The target is a bacterial SRPBCC family protein.

Target sequence: MRDFHITRQIGAPVEAAWSVLADIDHWPEWTKSVKRVESLSQQPYGVGSRVRVHQPRLRPAVWEVRDWQPSRRFVWQSGVPGLNIVADHVLEPNEHGCMAALHLRYDGPLGAVVGILGKRITTRYLAFEADGLKARAEAAQ

Starting nanobody binder, numbered sequentially like the target: DVQLQASGGGSVQAGGSLRLSCVASQNIYIIFATGWYRQVPGSQRERVALIIGDQIELAGSVEGRFTISRDNAKNSIYLQMNNLKPEDSAVYYCRAFPFGDYWGQGTQVTVSS

Structure prediction before any mutation:
Amino acid sequence: MRDFHITRQIGAPVEAAWSVLADIDHWPEWTKSVKRVESLSQQPYGVGSRVRVHQPRLRPAVWEVRDWQPSRRFVWQSGVPGLNIVADHVLEPNEHGCMAALHLRYDGPLGAVVGILGKRITTRYLAFEADGLKARAEAAQ
Amino acid sequence: DVQLQASGGGSVQAGGSLRLSCVASQNIYIIFATGWYRQVPGSQRERVALIIGDQIELAGSVEGRFTISRDNAKNSIYLQMNNLKPEDSAVYYCRAFPFGDYWGQGTQVTVSS
């Protein structure tokens, strides 16, 4: 198992959900999966931006933005030799606000092993992020 | 880099059926988030059907007539279009966003009265 995903219907416009999601410096305020972030690149955030993310029970990791589409999506990537970790964050407008979809993949020779051993923490942290995004975006309405 | 190849379009009389196919050039993961969009010349693309994770959304105008599906083993996404109407005539584009935002080249659907 290398791929993990979660979806949440957000009762807010896609722009409101994006304002929360794209504000990476303040992720610790709304997701229990992130303790602290350190921006390693000049802002504004975009392709090539690098961020050190501190998560409970995990070593700090540097994530690099690979795709950045305001109000739609961003992708960032992290890893070590033998392991690529890719996280894709999609916002899709619908009749009830927007659908958030978070997808994480463990790639490389170690990807399957890390995905198996990390299944519980990965699933839990995706849930924290998706639920926190929903709550924060809806509260701003 | 992912390439999407759309096919299955054509001409059909109203009430007929078509099945659109979209094949990805790379194995795996295209299936997490994928959809079909359509465009009439002079208009913006409109969403017809979307799969995101385990959620499926259909445009109201295709209510119960269209079905979206995917086959991970074949790296393929399908749109089954039944009871076609002339207003369904458009260029249909498949879309996938596993790591980027990828679009097929389009396939023409023409429904005559």
């Amino acid at each position: 198992m290398r791929d993990f995903h979660i979806t949440r219907q957000i009762g807010a416009p896609v722009e409101a959900a994006w304002s929360v999601l794209a504000d990476i410096d303040h992720w610790p305020e709304w997701t229990k999966s992130v303790k602290r972030v350190e921006s390693l690149s000049q802002q504004p955030y975009g392709v090539g931006s690098r961020v050190r993310v501190h998560q409970p029970r995990l070593r700090p990791a540097v994530w690099e933005v690979r795709d950045w589409q305001p109000s739609r999506r961003f992708v960032w990537q992290s890893g070590v030799p033998g392991l690529n970790i890719v996280a894709d964050h999609v916002l899709e407008p619908n009749e009830h606000g927007c659908m958030a979809a978070l997808h994480l993949r463990y790639d490389g020779p170690l990807g399957a092993v890390v995905g198996i051993l990390g299944k519980r923490i990965t699933t839990r942290y995706l849930a924290f992020e998706a639920d926190g995004l929903k709550a924060r975006a809806e509260a701003a309405q | 880099d992912v390439q999407l190849q759309a096919s299955g379009g054509g001409s059909v009389q109203a009430g007929g059926s078509l099945r659109l196919s979209c094949v990805a050039s790379q194995n795996i993961y295209i299936i997490f988030a994928t959809g079909w969009y359509r465009q009439v010349p002079g208009s913006q693309r409109e969403r017809v059907a979307l799969i995101i994770g385990d959620q499926i959304e259909l445009a109201g105008s295709v209510e119960g007539r269209f079905t979206i599906s995917r086959d991970n083993a074949k790296n393929s996404i399908y749109l089954q279009m039944n009871n076609l109407k002339p207003e369904d005539s458009a260029v249909y584009y498949c879309r996938a966003f596993p790591f980027g935002d990828y679009w097929g080249q389009g396939t023409q659907v023409t429904v005559s009265s």

Nothing here rests on a binding measurement: all structures and outcomes are computed predictions.

What happens when the binder takes the substitution I52H? The modelled interface deteriorates sharply. In the starting design, I52 in CDR2 lies against target E92 and A101; with histidine there, the binder has no reliable pose. A polar ring is probably a poor replacement for a branched hydrocarbon at this spot.

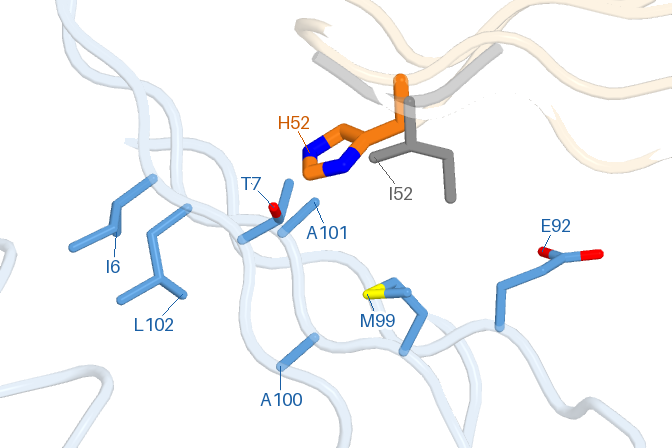
I52H laid onto the earlier pose near target E92, M99 and A101, with the old side chain gray, the new one orange and target residues blue. Throughout, dashed lines are the polar contacts of just the one model drawn; the text goes by what most predictions agree on, which may be fewer bonds.

How does the binder fare with Y29W+L50R+F99Q+G100Y? This design is expected to be a much weaker binder, and its placement becomes uncertain. Before the change, Y29 in CDR1 rests on target R105, L50 in CDR2 on target E92, and F99 in CDR3 on target V86, while the backbone of G100 hydrogen-bonds to target R73. All three loops change together, so no single substitution can be blamed.

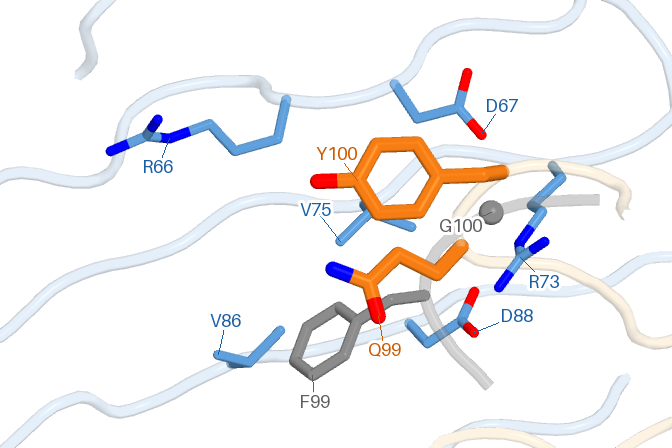
F99Q and G100Y laid onto the earlier pose, near target D67, R73 and V86.

What about F32L+R95P+F99Y? The combination is predicted to weaken binding, and no dependable pose emerges. Binder F32, in CDR1, originally covers target H5, A101 and H103, and leucine offers less surface. R95P removes a positive charge near target R72, but proline also constrains the base of CDR3. F99Y adds a hydroxyl to the ring that meets target V86. Any of these might be costly.

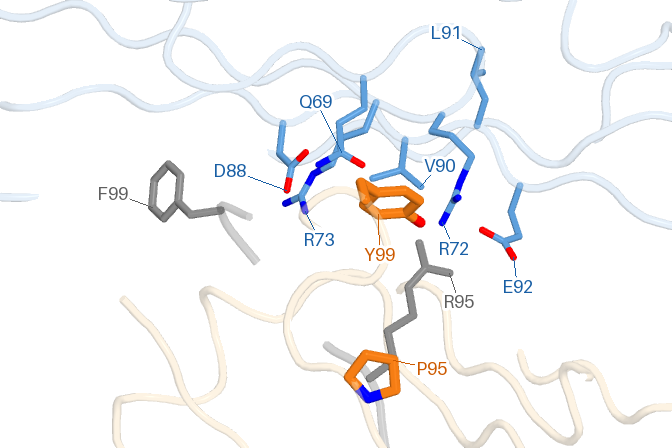
F99Y and R95P laid onto the earlier pose, near target R72, R73 and D88.

Suppose three aromatic positions change, as in Y29F+F32M+F99V? The modelled interface deteriorates badly, leaving no clear binding position. Binder residue 29 keeps its ring, but the rings at 32 and 99, which lay on the target's H5, A101, H103 and V86, are gone. Flat side chains may suit this strand surface better, though the design cannot separate the effects.

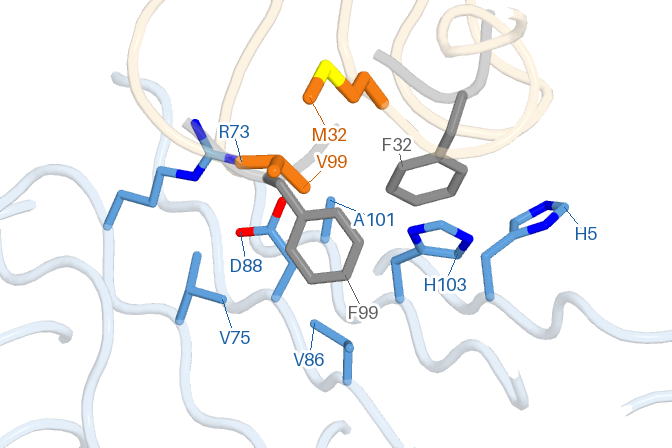
F99V and F32M laid onto the earlier pose, near target H5, V86 and H103.

What does Y29A+G53A+F97I do? It is predicted to weaken binding greatly, with no trustworthy pose left to inspect. Alanine removes the binder ring that met target R105. G53 in CDR2, which only grazes target H5 and T7, gains a methyl group. F97 in CDR3, which rests on target V90 and hydrogen-bonds through its backbone to target R73, becomes branched near the backbone. Which change matters is unresolved.

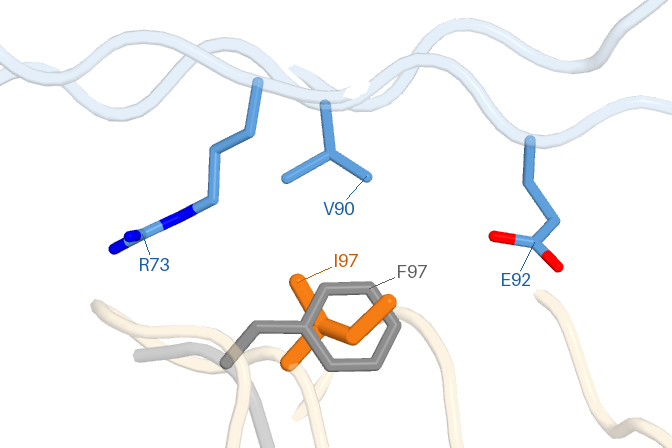
F97I near target R73, V90 and E92.

And if the substitutions are Y29S+F32M+G53I+P98M? A far weaker binder is expected, again without a settled pose. The binder gives up both CDR1 rings that touched the target and puts bulk at G53. It also loses P98, which only brushes target R73, D88 and H103 but may shape CDR3. Lost packing and altered loop geometry are both plausible causes.

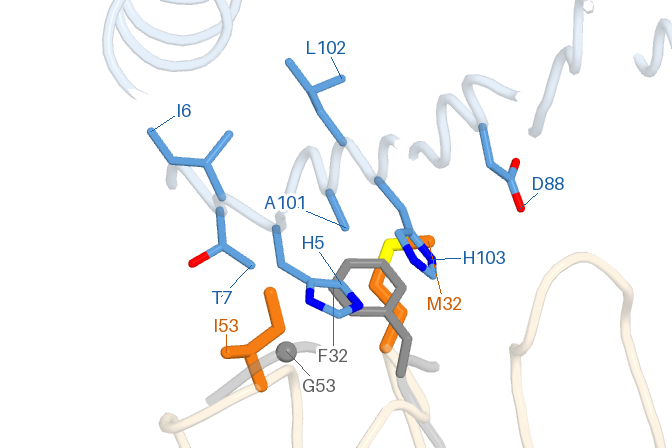
F32M and G53I near target H5, T7, A101 and H103.

What follows from F97M alone? The modelled interface improves, and this becomes the best design so far. Binder M97 keeps the backbone hydrogen bond to target R73 but drops the old ring's packing on target V90, so its own contacts do not explain the gain. Perhaps a slimmer, flexible side chain lets the neighbouring CDR3 residues settle better.

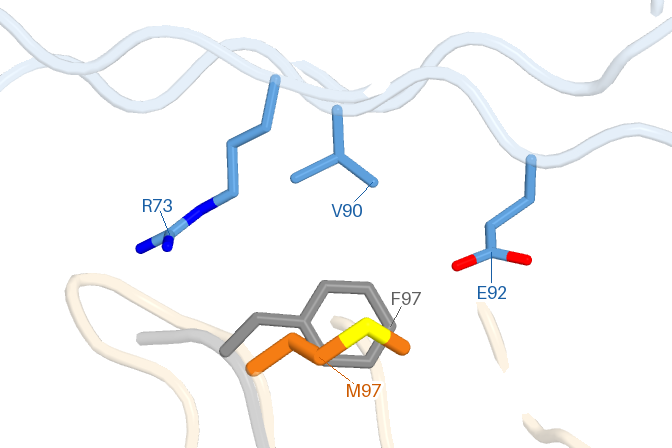
F97M near target R73, V90 and E92.

With M97 carried forward, how does Y29I+F99S+G100S compare? Predicted binding weakens drastically, and the pose can no longer be assigned. In the best design so far, binder Y29 touches target D3, H5 and H103. Binder F99 spreads across target V86, A87, D88, H103, L104 and R105, with a backbone hydrogen bond to D88. Serine cannot cover that much surface, which makes F99S a likely contributor, although the other two substitutions may share responsibility.

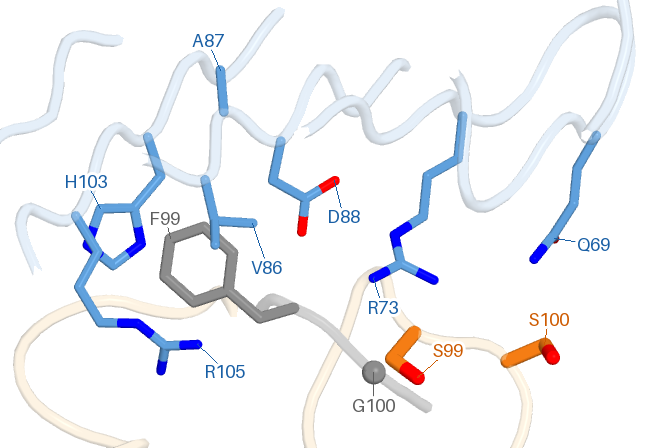
F99S and G100S laid onto the earlier pose, near target R73, V86, D88 and H103.

What comes of Q55H+R95E+P98K+F99K? The modelled interface deteriorates. The binder shifts: both new lysines meet target Q69, and the broad patch under F99 is abandoned by that residue. Binder H55 in CDR2 still touches target M99, and position 95 makes no lasting contact before or after. New contacts form, such as binder Y29 on target V75, but framework R47 loses its hydrogen bond to the backbone of target P93. The new arrangement apparently does not repay what is lost.

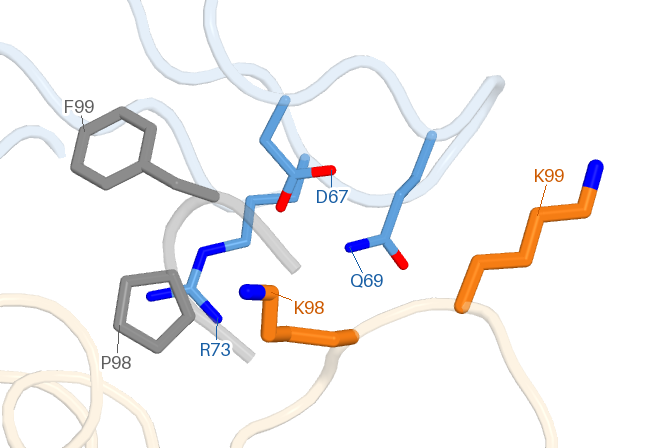
F99K and P98K near target D67, Q69 and R73, with the old binder laid onto the new pose.

What is the effect of F32G by itself? This design is expected to be a weaker binder. The phenylalanine covered target H5, A101 and H103, whereas glycine hardly reaches H103, and binder F99 also loses touch with target A87. Because the substitution stands alone, it gives direct support to the idea that this patch needs filling.

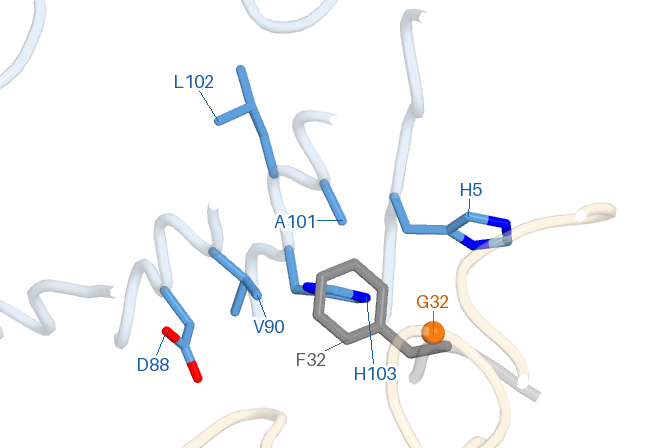
F32G near target H5, A101 and H103.

Where does Q55E+E57L+P98Y lead? It is predicted to strengthen binding, so all three substitutions join the best design so far. Where proline made only glancing contact, binder Y98 lies on target H103 and hydrogen-bonds to target R105. Binder E55 stays against target M99. L57 in CDR2 gives up the glutamate's hydrogen bond to target N94, but also removes a negative charge near target E92. Binder F32 gains target V90, while binder M97 loses its backbone bond to target R73. The credit belongs to the set.

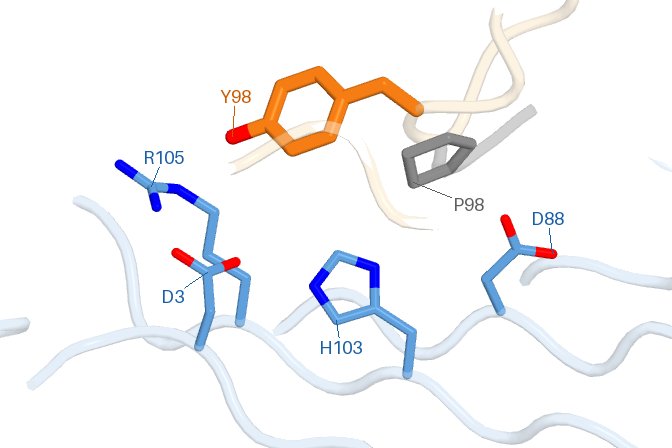
P98Y near target D88, H103 and R105.

What if that tyrosine then becomes serine, in Y98S? The modelled interface holds about level, and Y98 stays. Serine loses the contacts with target H103 and R105 and merely skims target R73 and D88, while binder D54 in CDR2 gains a hydrogen bond to target H5. Either that bond compensates, or the tyrosine contributes less than its contacts suggest.

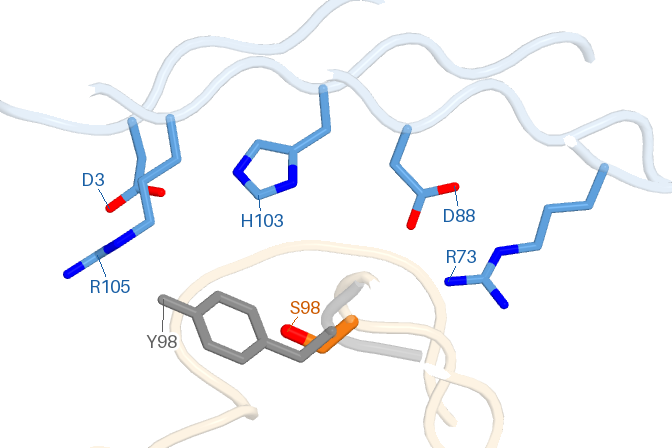
Y98S near target R73, D88, H103 and R105.

How does Y29S+I30R+I52L+G100Y turn out? A stronger binder is expected, and it takes over as the best design so far. Binder I30 in CDR1 scarcely reached the target, but R30 forms salt bridges with target D3 and D107 and a hydrogen bond to the backbone of target Y106. These probably offset the nearby positive charges of target R2 and R105, against which it also packs.

Binder L52 adds target V90 to its contacts with M99 and A101. Binder Y100 rests on target D67, and the backbone bond to target R73 now comes from binder Y98 instead of position 100. Position 29 has no steady contact either way. No substitution is isolated, but Y29S and G100Y both appeared in earlier losing designs, so a losing combination does not rule out its members.

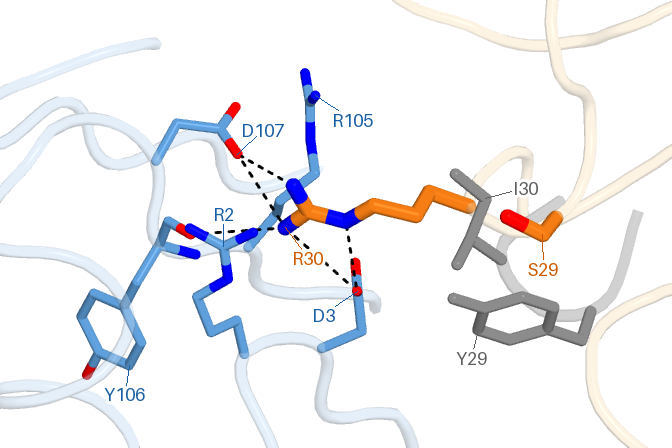
I30R and Y29S near target R2, D3, R105, Y106 and D107.

What happens with L52F? The modelled interface deteriorates steeply. Binder F52 keeps target V90, M99 and A101 and adds E92, while binder D101 no longer sits by the like charge of target D67. These contacts do not account for the loss. Since histidine also fares badly at 52, the site probably accommodates a branched aliphatic side chain better than a rigid ring.

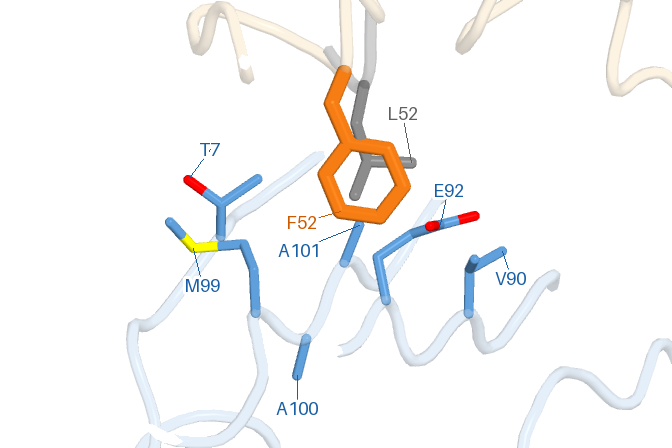
L52F near target V90, E92, M99 and A101.

And R30S+D54T+Y98L+F99Y? Together they are predicted to weaken binding. Binder S30 loses the arginine's whole network, and T54 loses the hydrogen bond to target H5. Binder L98 keeps the backbone bond to target R73 but releases R105, while binder Y99 keeps target V86 but releases Q77. Given that serine was tolerated at 98, the lost salt bridges are a likelier cause, though an unproven one.

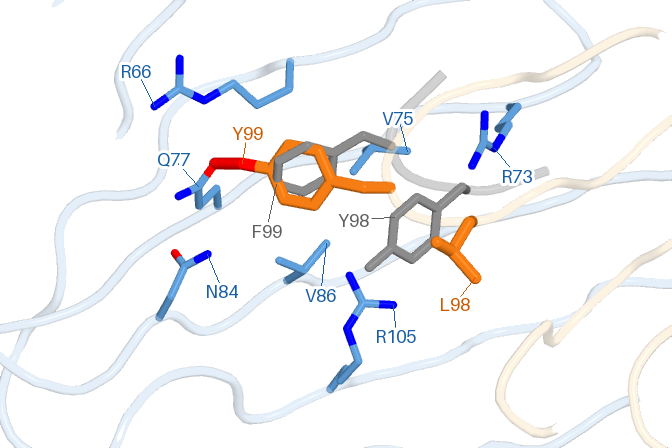
F99Y and Y98L near target R73, Q77, V86 and R105.

What does G53L+D54N+Y100W bring? This design is expected to be a much weaker binder. Binder L53 now presses on target H5, T7 and A101, but N54 loses the hydrogen bond to H5, and W100 only brushes target R66, D67 and R73. Binder F32 leaves target H5 and picks up D88 and V90, and binder R30 stops packing on target R105. The leucine may be displacing its neighbours, although it is never tested alone.

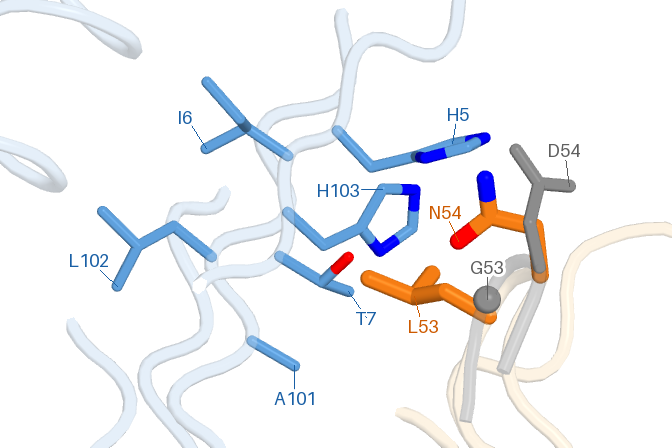
G53L and D54N near target H5, T7 and A101.

The best design overall carries Y29S+I30R+I52L+Q55E+E57L+F97M+P98Y+G100Y. It has a confidently modelled interface and is predicted to bind far more strongly than the starting nanobody.

Final sequence: DVQLQASGGGSVQAGGSLRLSCVASQNISRIFATGWYRQVPGSQRERVALILGDEILLAGSVEGRFTISRDNAKNSIYLQMNNLKPEDSAVYYCRAMYFYDYWGQGTQVTVSS

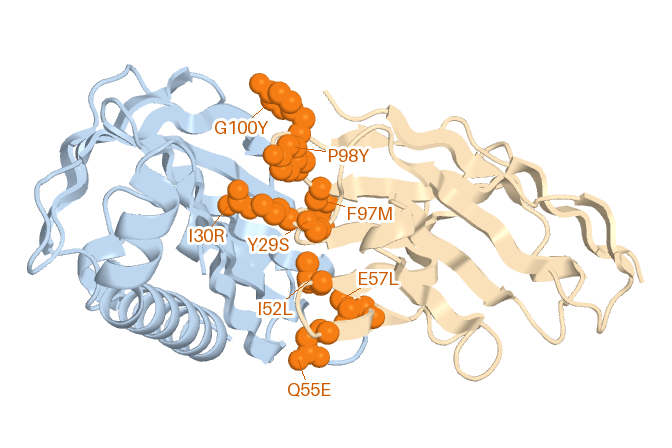
The final complex, with the target pale blue, the binder pale orange and side chains that differ from the start as orange spheres.

So what does this target want from a binder? The predictions favor hydrophobic cover over its strands: phenylalanine at binder position 32 on target H5, A101 and H103, leucine or isoleucine at 52 by target M99 and A101, and flexible methionine at 97 beside target R73 and V90. Each of these positions has support from a single substitution. With evidence only from combinations, they also favor phenylalanine at 99 on target V86 and arginine at 30 between target D3 and D107.

Polar contacts surround this core in the final model: binder R47 pairs with target E92, binder D54 with target H5, and binder D101 with target Q69 and R73. Binder L50 and L57 lie against target E92, and binder Y100 against target D67. Position 98 accepts tyrosine or serine about equally.

The predictions argue against a ring at binder position 52 and against stripping the side chain from 32. More tentatively, they favor keeping G53 and F99, since every design that replaces either does worse, though always alongside other substitutions.